# A nanobody against a strand of UPF0235 protein OMAG_001070

The nanobody covers the N-terminal strand of UPF0235 protein OMAG_001070, from Candidatus Omnitrophota, along with parts of neighbouring strands and a short loop. This surface offers backbone groups for hydrogen bonding and a mix of charged and hydrophobic side chains.

Target sequence: MRIEIKVIPKSSRVLVSEENGILKVYVRDAPDKGKANKSVIELIAEKYNVSKNKVKIIRGETSRNKILEIEL

Starting nanobody: QVQLQESGGGLVQAGGSLRLSCAASGRTDSIATMGWFRQAPGKEREFVAAVYVIVGSTYNADSVKGRFTISRDNAKNTVSLQMNSLKPEDTAVYYCAASRVMSIRQKYFDYWGQGTQVTVSS

Structure prediction before any mutation:
Amino acid sequence: MRIEIKVIPKSSRVLVSEENGILKVYVRDAPDKGKANKSVIELIAEKYNVSKNKVKIIRGETSRNKILEIEL
Amino acid sequence: QVQLQESGGGLVQAGGSLRLSCAASGRTDSIATMGWFRQAPGKEREFVAAVYVIVGSTYNADSVKGRFTISRDNAKNTVSLQMNSLKPEDTAVYYCAASRVMSIRQKYFDYWGQGTQVTVSS
Repeated sequence: MRIEIKVIPKSSRVLVSEENGILKVYVRDAPDKGKANKSVIELIAEKYNVSKNKVKIIRGETSRNKILEIEL
Repeated sequence: QVQLQESGGGLVQAGGSLRLSCAASGRTDSIATMGWFRQAPGKEREFVAAVYVIVGSTYNADSVKGRFTISRDNAKNTVSLQMNSLKPEDTAVYYCAASRVMSIRQKYFDYWGQGTQVTVSS
């Protein structure tokens, strides 16, 4: 299954929120893209109740919009 | 590889109802989203409603929220749009669309029907 997400960096909240059909992933300020991406994978894996290794970022435009593949 | 066929369009008076249907055929196992877009003359195509096929969630544009209901028939790869309390501004060509990505953004929809005309008279 492929999903589009929008990453909201520098957030005081850490959560996944569905806002009008848009899946937003709020992560704390992490100047390193690798840290933000790790947090994204962990939050999405928790949301869909799968192991982290079932979640992959297969397309990353800039820092905000990403396509993930999830093995359900 | 996926074909979409709309039906149910027509002419209706304001305050009336219509039900649109869309049948998907071909290689439908990779479809993550099915939905409806519409285009009025001289306007850009806009999102109306969608269902995320695997998780079952539905979404409506604000302009149709509370009036339109999208549903999926599990027996077929068919989605329907129940349109109630229709207004003249709902007049448009309605397109069934499908995506391999769970998203409501038009850019991710690769499969489109030919469209069905809905005309709402005052």

Every structure here is predicted, and every change in binding is a model's estimate rather than a measurement. Numbering runs sequentially along each chain, without an antibody scheme, and residues belong to the nanobody unless marked as the target's.

At the start, CDR3 pairs with the backbone of target Arg2 and Glu4, while CDR2 reaches target Met1, Glu18, Asn20 and Gly21. Each mutant is made from and compared with the current lead, initially this design.

## CDR3 side chains and their CDR2 neighbours

R100E reverses the charge of Arg100, which only grazes target Arg2. The mutant comes out about level in the prediction and is not kept. Glu100 makes equally faint contact, so the opposite charges form no salt bridge here.

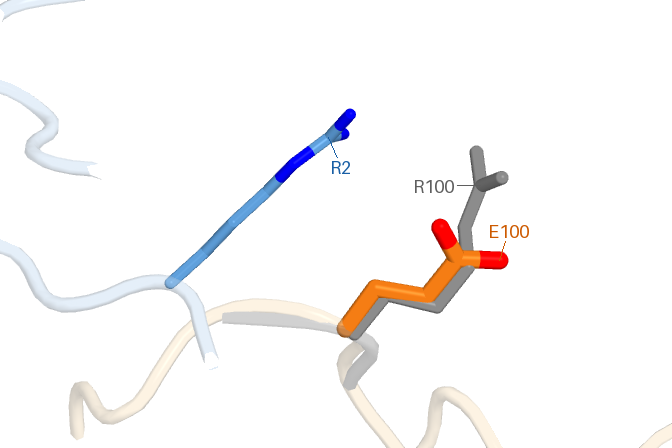
R100E beside target Arg2, with the old side chain in gray, the new one in orange and the target in blue. Each close-up shows one of several predicted models, with close polar atoms joined by dashes; some don't hold up in repeat predictions, and the text doesn't count them.

I104M+K107Y changes Ile104, which rests on target Gly21, and Lys107, which has no lasting partner. The pair comes out behind and is dropped. Met104 still meets target Gly21, now joined by packing from Tyr52, and Tyr107 brushes target Arg59. These contacts do not explain the setback.

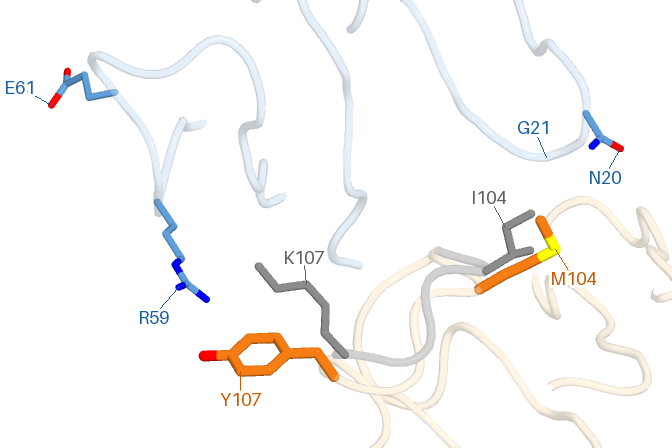
I104M+K107Y with target Asn20, Gly21, Arg59 and Glu61.

Y59H+K107Y pairs the same lysine replacement with a change at Tyr59 in CDR2, which hydrogen-bonds to target Glu18 and lies against target Glu18, Asn20 and Gly21. The prediction is essentially unchanged, and the current lead stays. His59 loses target Asn20 but keeps the rest, while Tyr107 finds no partner. A smaller polar ring appears sufficient here.

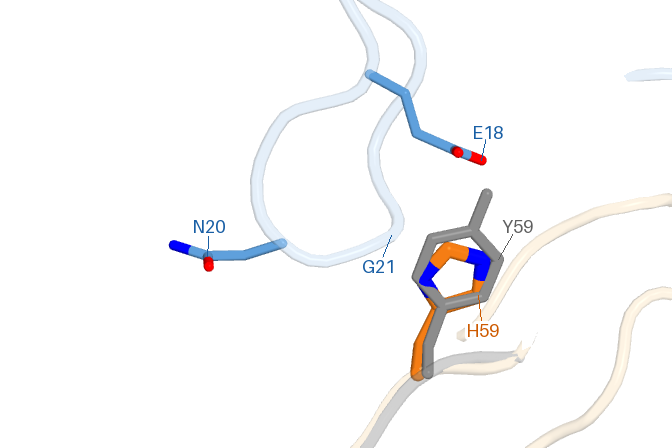
Y59H with target Glu18, Asn20 and Gly21.

R100V+Y108F alters the loosely engaged Arg100 and removes the hydroxyl of Tyr108, which hydrogen-bonds to target Glu4 and leans on target Glu4 and Ile67. This mutant roughly ties with the current lead and is set aside. Val100 skims target Arg2, and Phe108 keeps the packing without the hydrogen bond, suggesting that bond adds little.

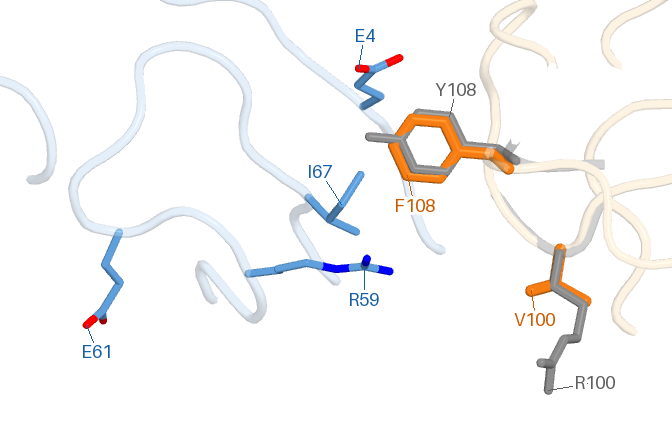
R100V+Y108F with target Glu4, Arg59, Glu61 and Ile67.

I104G+Y108N strips the side chain resting on target Gly21 and replaces the ring over target Glu4 and Ile67. It comes out behind in the prediction. Gly104 forms a backbone hydrogen bond with target Gly21, and Asn108 bonds to target Glu4, but both positions lose their packing. Polar bonds may be poor substitutes for that bulk, even with new contacts elsewhere to target Met1, Asn20 and Ile22.

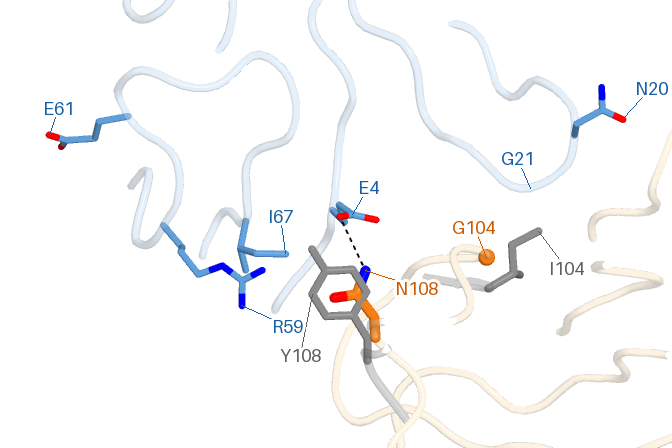
I104G+Y108N with target residues including Glu4, Gly21 and Ile67.

I54V+R100D+S103Y changes Ile54 on target Met1, Arg100 near target Arg2, and Ser103, which hydrogen-bonds to target Glu4. The mutant falls far behind. It cannot be placed reliably on the target. A tyrosine may be too large for the serine's place, though the other mutations could also be responsible.

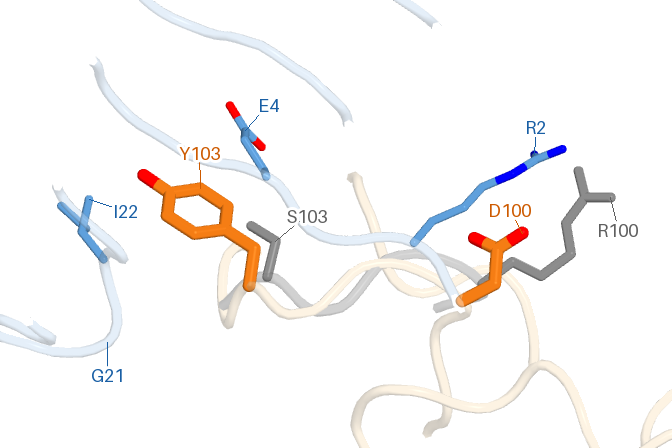
R100D+S103Y with target Arg2, Glu4, Gly21 and Ile22.

Y108I puts a branched aliphatic side chain in place of the ring that contacts target Glu4 and Ile67. It comes out ahead in the prediction and becomes the current lead. Ile108 sits against target Glu4 without a hydrogen bond. Meanwhile Val101 gains target Ile67, Met102 gains target Met1, and Ile104 gains target Ile22. A compact hydrophobic residue probably lets CDR3 settle closer.

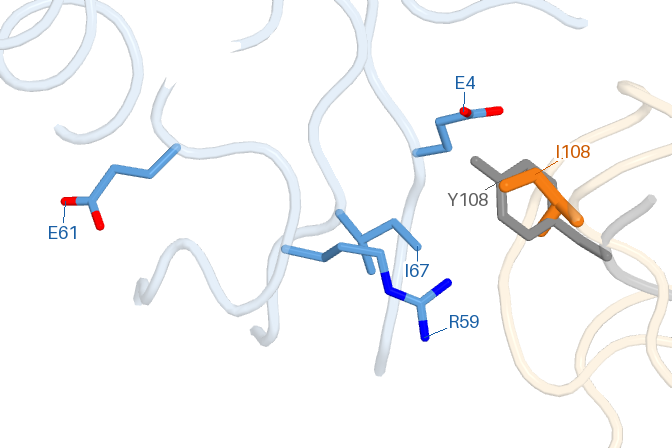
Y108I with target Glu4, Arg59, Glu61 and Ile67.

Q106E+K107E+I108Y places acids at Gln106 and Lys107, neither in regular contact, and returns Ile108, on target Glu4, to tyrosine. The prediction puts it far behind. The glutamates find no partners. Tyr108 regains target Ile67, but CDR3 loses packing against target Met1, Ile22 and Asn65. The reversion likely undoes the closer fit, and extra negative charge on a loop facing target Glu4 may add to the cost.

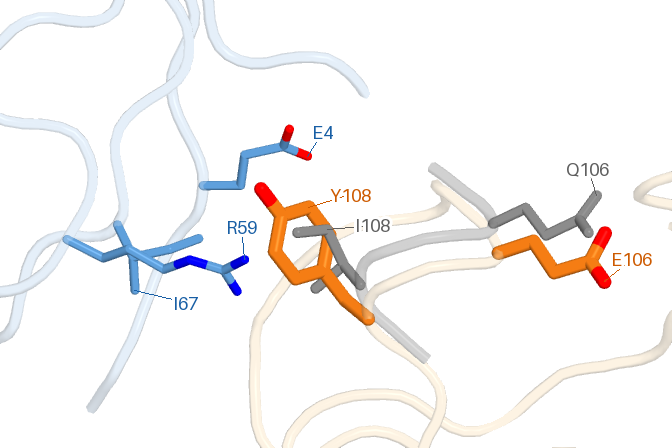
Q106E+I108Y with target Glu4, Arg59 and Ile67.

## The target's first strand and the nearby loop

Y52R+V101G replaces Tyr52, which hydrogen-bonds to the backbone of target Gly21, and Val101, which nestles against target Arg2, Ile3, Glu4 and Ile67. This pair comes out far behind, with no dependable binding arrangement. Glycine plausibly removes central packing and loosens CDR3, although its effect cannot be separated from that of Arg52.

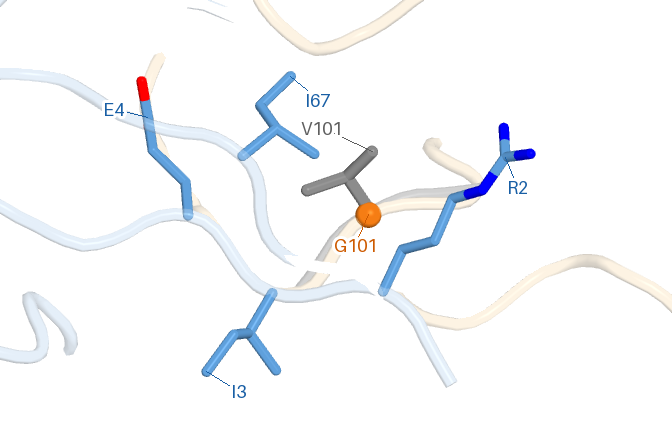
V101G laid onto the earlier design's pose, with target Arg2, Ile3, Glu4 and Ile67.

V101A+R105M trims the same valine less severely and neutralizes Arg105, which forms a salt bridge with target Glu4 and touches target Asn65. The mutant lands far behind in the prediction. Its position on the target is uncertain, and lost packing, lost charge pairing or both could be the cause.

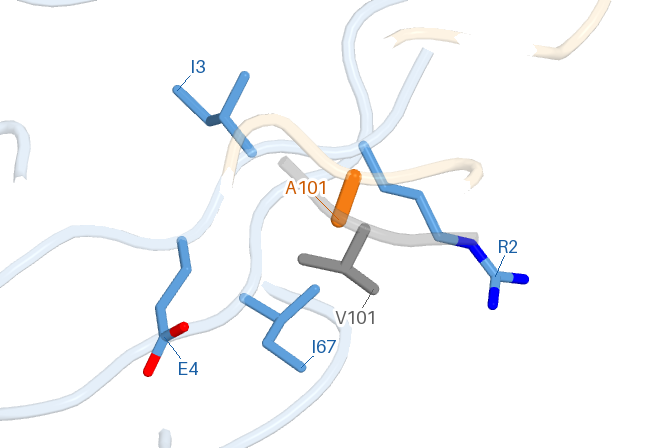
V101A with target Arg2, Ile3, Glu4 and Ile67.

Y52D+Y59H changes the tyrosine bonded to target Gly21 and the one lying across target Glu18, Asn20 and Gly21. It trails the current lead by a wide margin and yields no trustworthy complex. Since His59 is tolerated in an earlier background, suspicion falls on the short, charged Asp52, though this mutant does not isolate it.

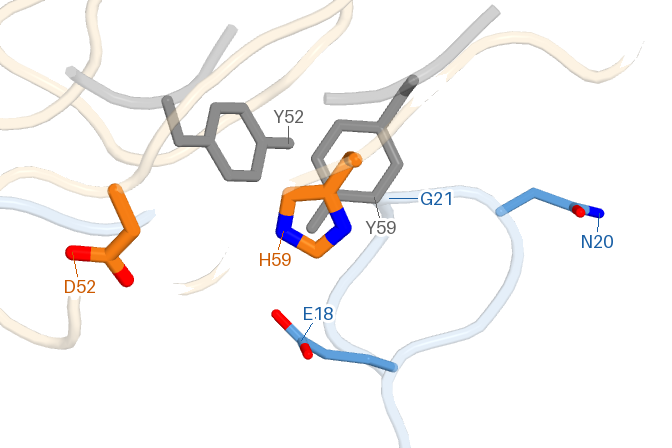
Y52D+Y59H with target Glu18, Asn20 and Gly21.

M102R changes the residue that pairs with the backbone of target Arg2 and Glu4 and presses on target Met1 and Ile3. The result is about even, so the current lead still carries only Y108I. Arg102 keeps the backbone bonds and target Ile3, exchanging target Met1 for a salt bridge with target Glu18. Gain and loss may cancel.

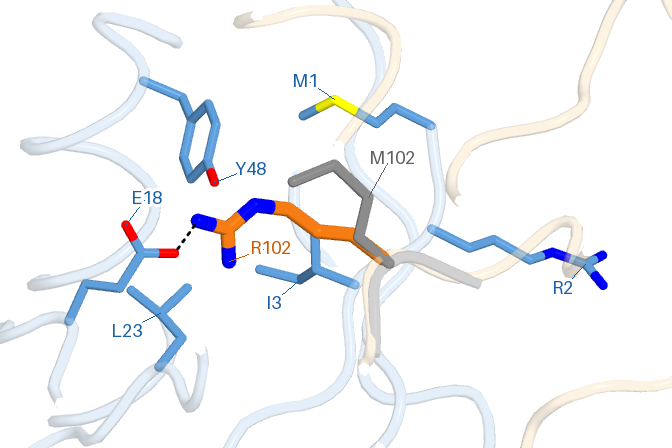
M102R with target Met1, Arg2, Ile3, Glu18, Leu23 and Tyr48.

S57G+M102R repeats that methionine replacement and adds a change at Ser57, a CDR2 residue with no stable contact. Together they come out ahead, and both enter the current lead. Arg102 again bridges to target Glu18, and Gly57 stays off the target. Around it, Val55 reaches target Met1, Tyr59 trades packing on target Glu18 for a hydrogen bond to the backbone of target Asn20, and Tyr52 loses its bond to target Gly21. Comparison with M102R alone credits Gly57 in this background, perhaps because its flexibility lets CDR2 rearrange.

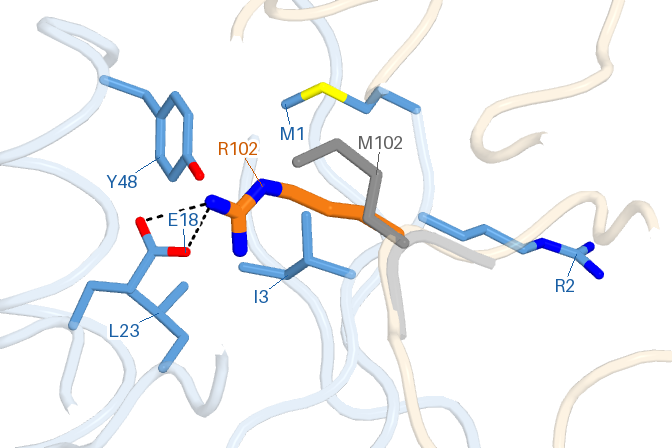
M102R within S57G+M102R, with target Met1, Arg2, Ile3, Glu18, Leu23 and Tyr48.

## Around target Glu4, Glu18 and Arg2

V55I+R105M enlarges Val55 on target Met1 and removes the charge that Arg105 offers target Glu4. In the prediction it comes out behind. Ile55 keeps target Met1 and adds target Tyr48, but Met105 hardly reaches target Glu4. The missing salt bridge probably outweighs the extra packing.

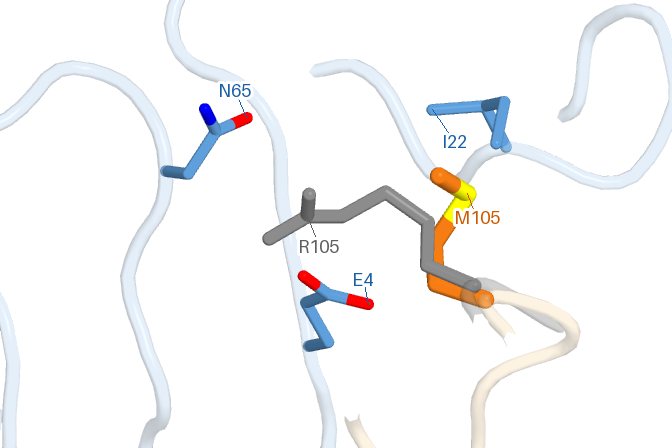
R105M with target Glu4, Ile22 and Asn65.

S103G+R105L replaces the hydrogen-bonding serine and the salt-bridging arginine at target Glu4. The mutant finishes far behind. Leu105 lies against that glutamate, but Gly103 scarcely meets it and Ile108 loses contact. The likely cost is an acidic group deprived of its polar partners.

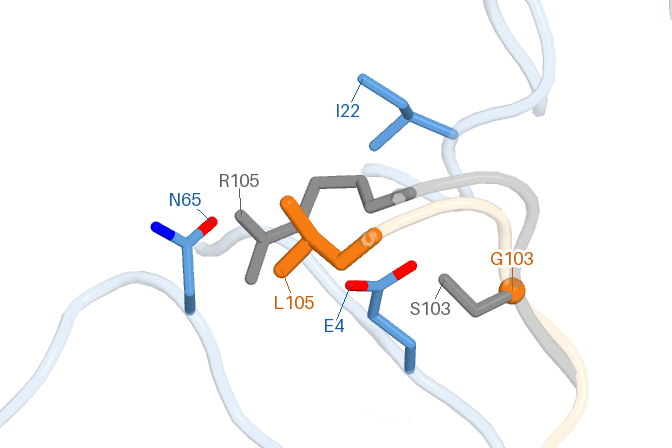
S103G+R105L with target Glu4, Ile22 and Asn65.

V55G+R100T+R102H alters Val55 on target Met1, Arg100 near target Arg2, and Arg102, which bridges to target Glu18. It comes out far behind in the prediction. Gly55 leaves the target, Thr100 remains peripheral, and His102 keeps the backbone pairing and target Ile3 but has no salt bridge. Tyr52 and Tyr59 return to their starting hydrogen bonds. Losing the valine's packing and the salt bridge together may account for the drop.

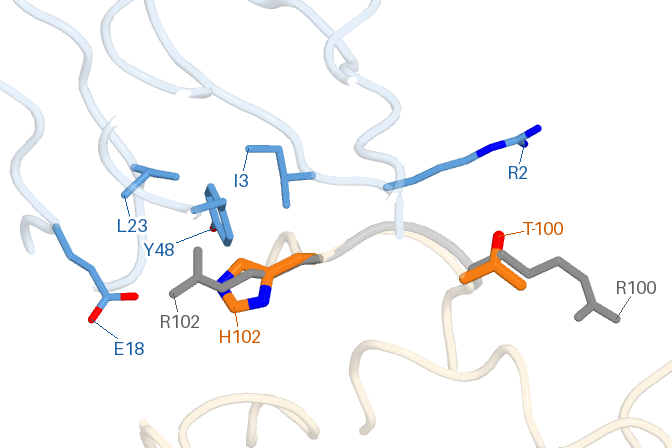
R100T+R102H with target Arg2, Ile3, Glu18, Leu23 and Tyr48.

D29S+A32E+R100E changes Asp29 in CDR1, which has no persistent contact, along with Ala32 in CDR1 and Arg100, which both graze target Arg2. The mutant comes out ahead and becomes the current lead. Glu100 now forms a salt bridge with target Arg2, Glu32 brushes target Met1 and Arg2, and Ser29 stays clear. Arg105 loses its packing on target Glu4 but keeps its salt bridge. Because R100E alone makes no difference in the starting design, any benefit from it seems to depend on the CDR1 mutations or those already adopted.

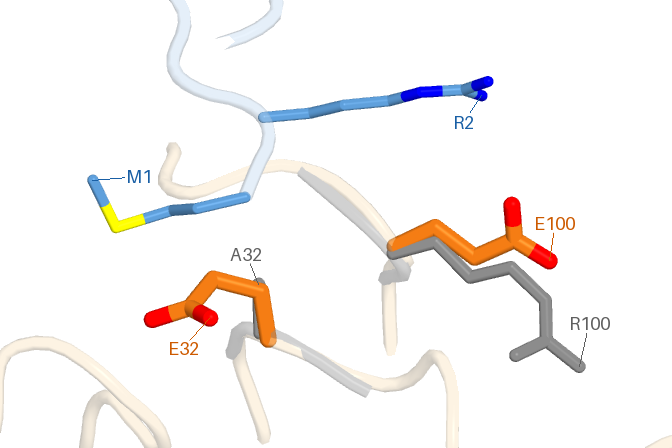
A32E+R100E with target Met1 and Arg2.

## The whole interface

The best design overall carries D29S+A32E+S57G+R100E+M102R+Y108I. It comes out far ahead of the start in the prediction, with a confidently modelled interface.

Final nanobody: QVQLQESGGGLVQAGGSLRLSCAASGRTSSIETMGWFRQAPGKEREFVAAVYVIVGGTYNADSVKGRFTISRDNAKNTVSLQMNSLKPEDTAVYYCAASEVRSIRQKIFDYWGQGTQVTVSS

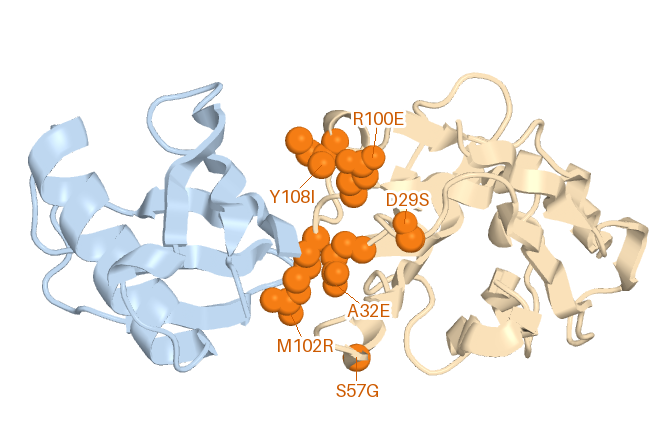
The final complex, with the target in pale blue, the nanobody in pale orange and side chains that differ from the start as orange spheres.

The predictions favor a CDR3 that pairs with the target's first strand through the backbone at position 102 and matches the surrounding charges: Glu100 to target Arg2, Arg102 to target Glu18, and Arg105, alongside the small polar Ser103, to target Glu4. Glu100 and Arg102 come out ahead only in combination with other mutations.

They also favor compact hydrophobic packing, with Val101 on the strand, Ile104 at target Gly21 and Ile22, and isoleucine rather than an aromatic ring at position 108. In CDR2, Ile54 and Val55 cover target Met1, a polar ring at position 59 meets the short loop, and glycine is preferred at position 57 alongside Arg102.

The changes to avoid, all judged from combined mutants, are shrinking Val101, removing the charge at position 105, placing a charge at position 52 or acids at 106 and 107, and putting glycine at 55, 103 or 104, tyrosine at 103 or methionine at 104.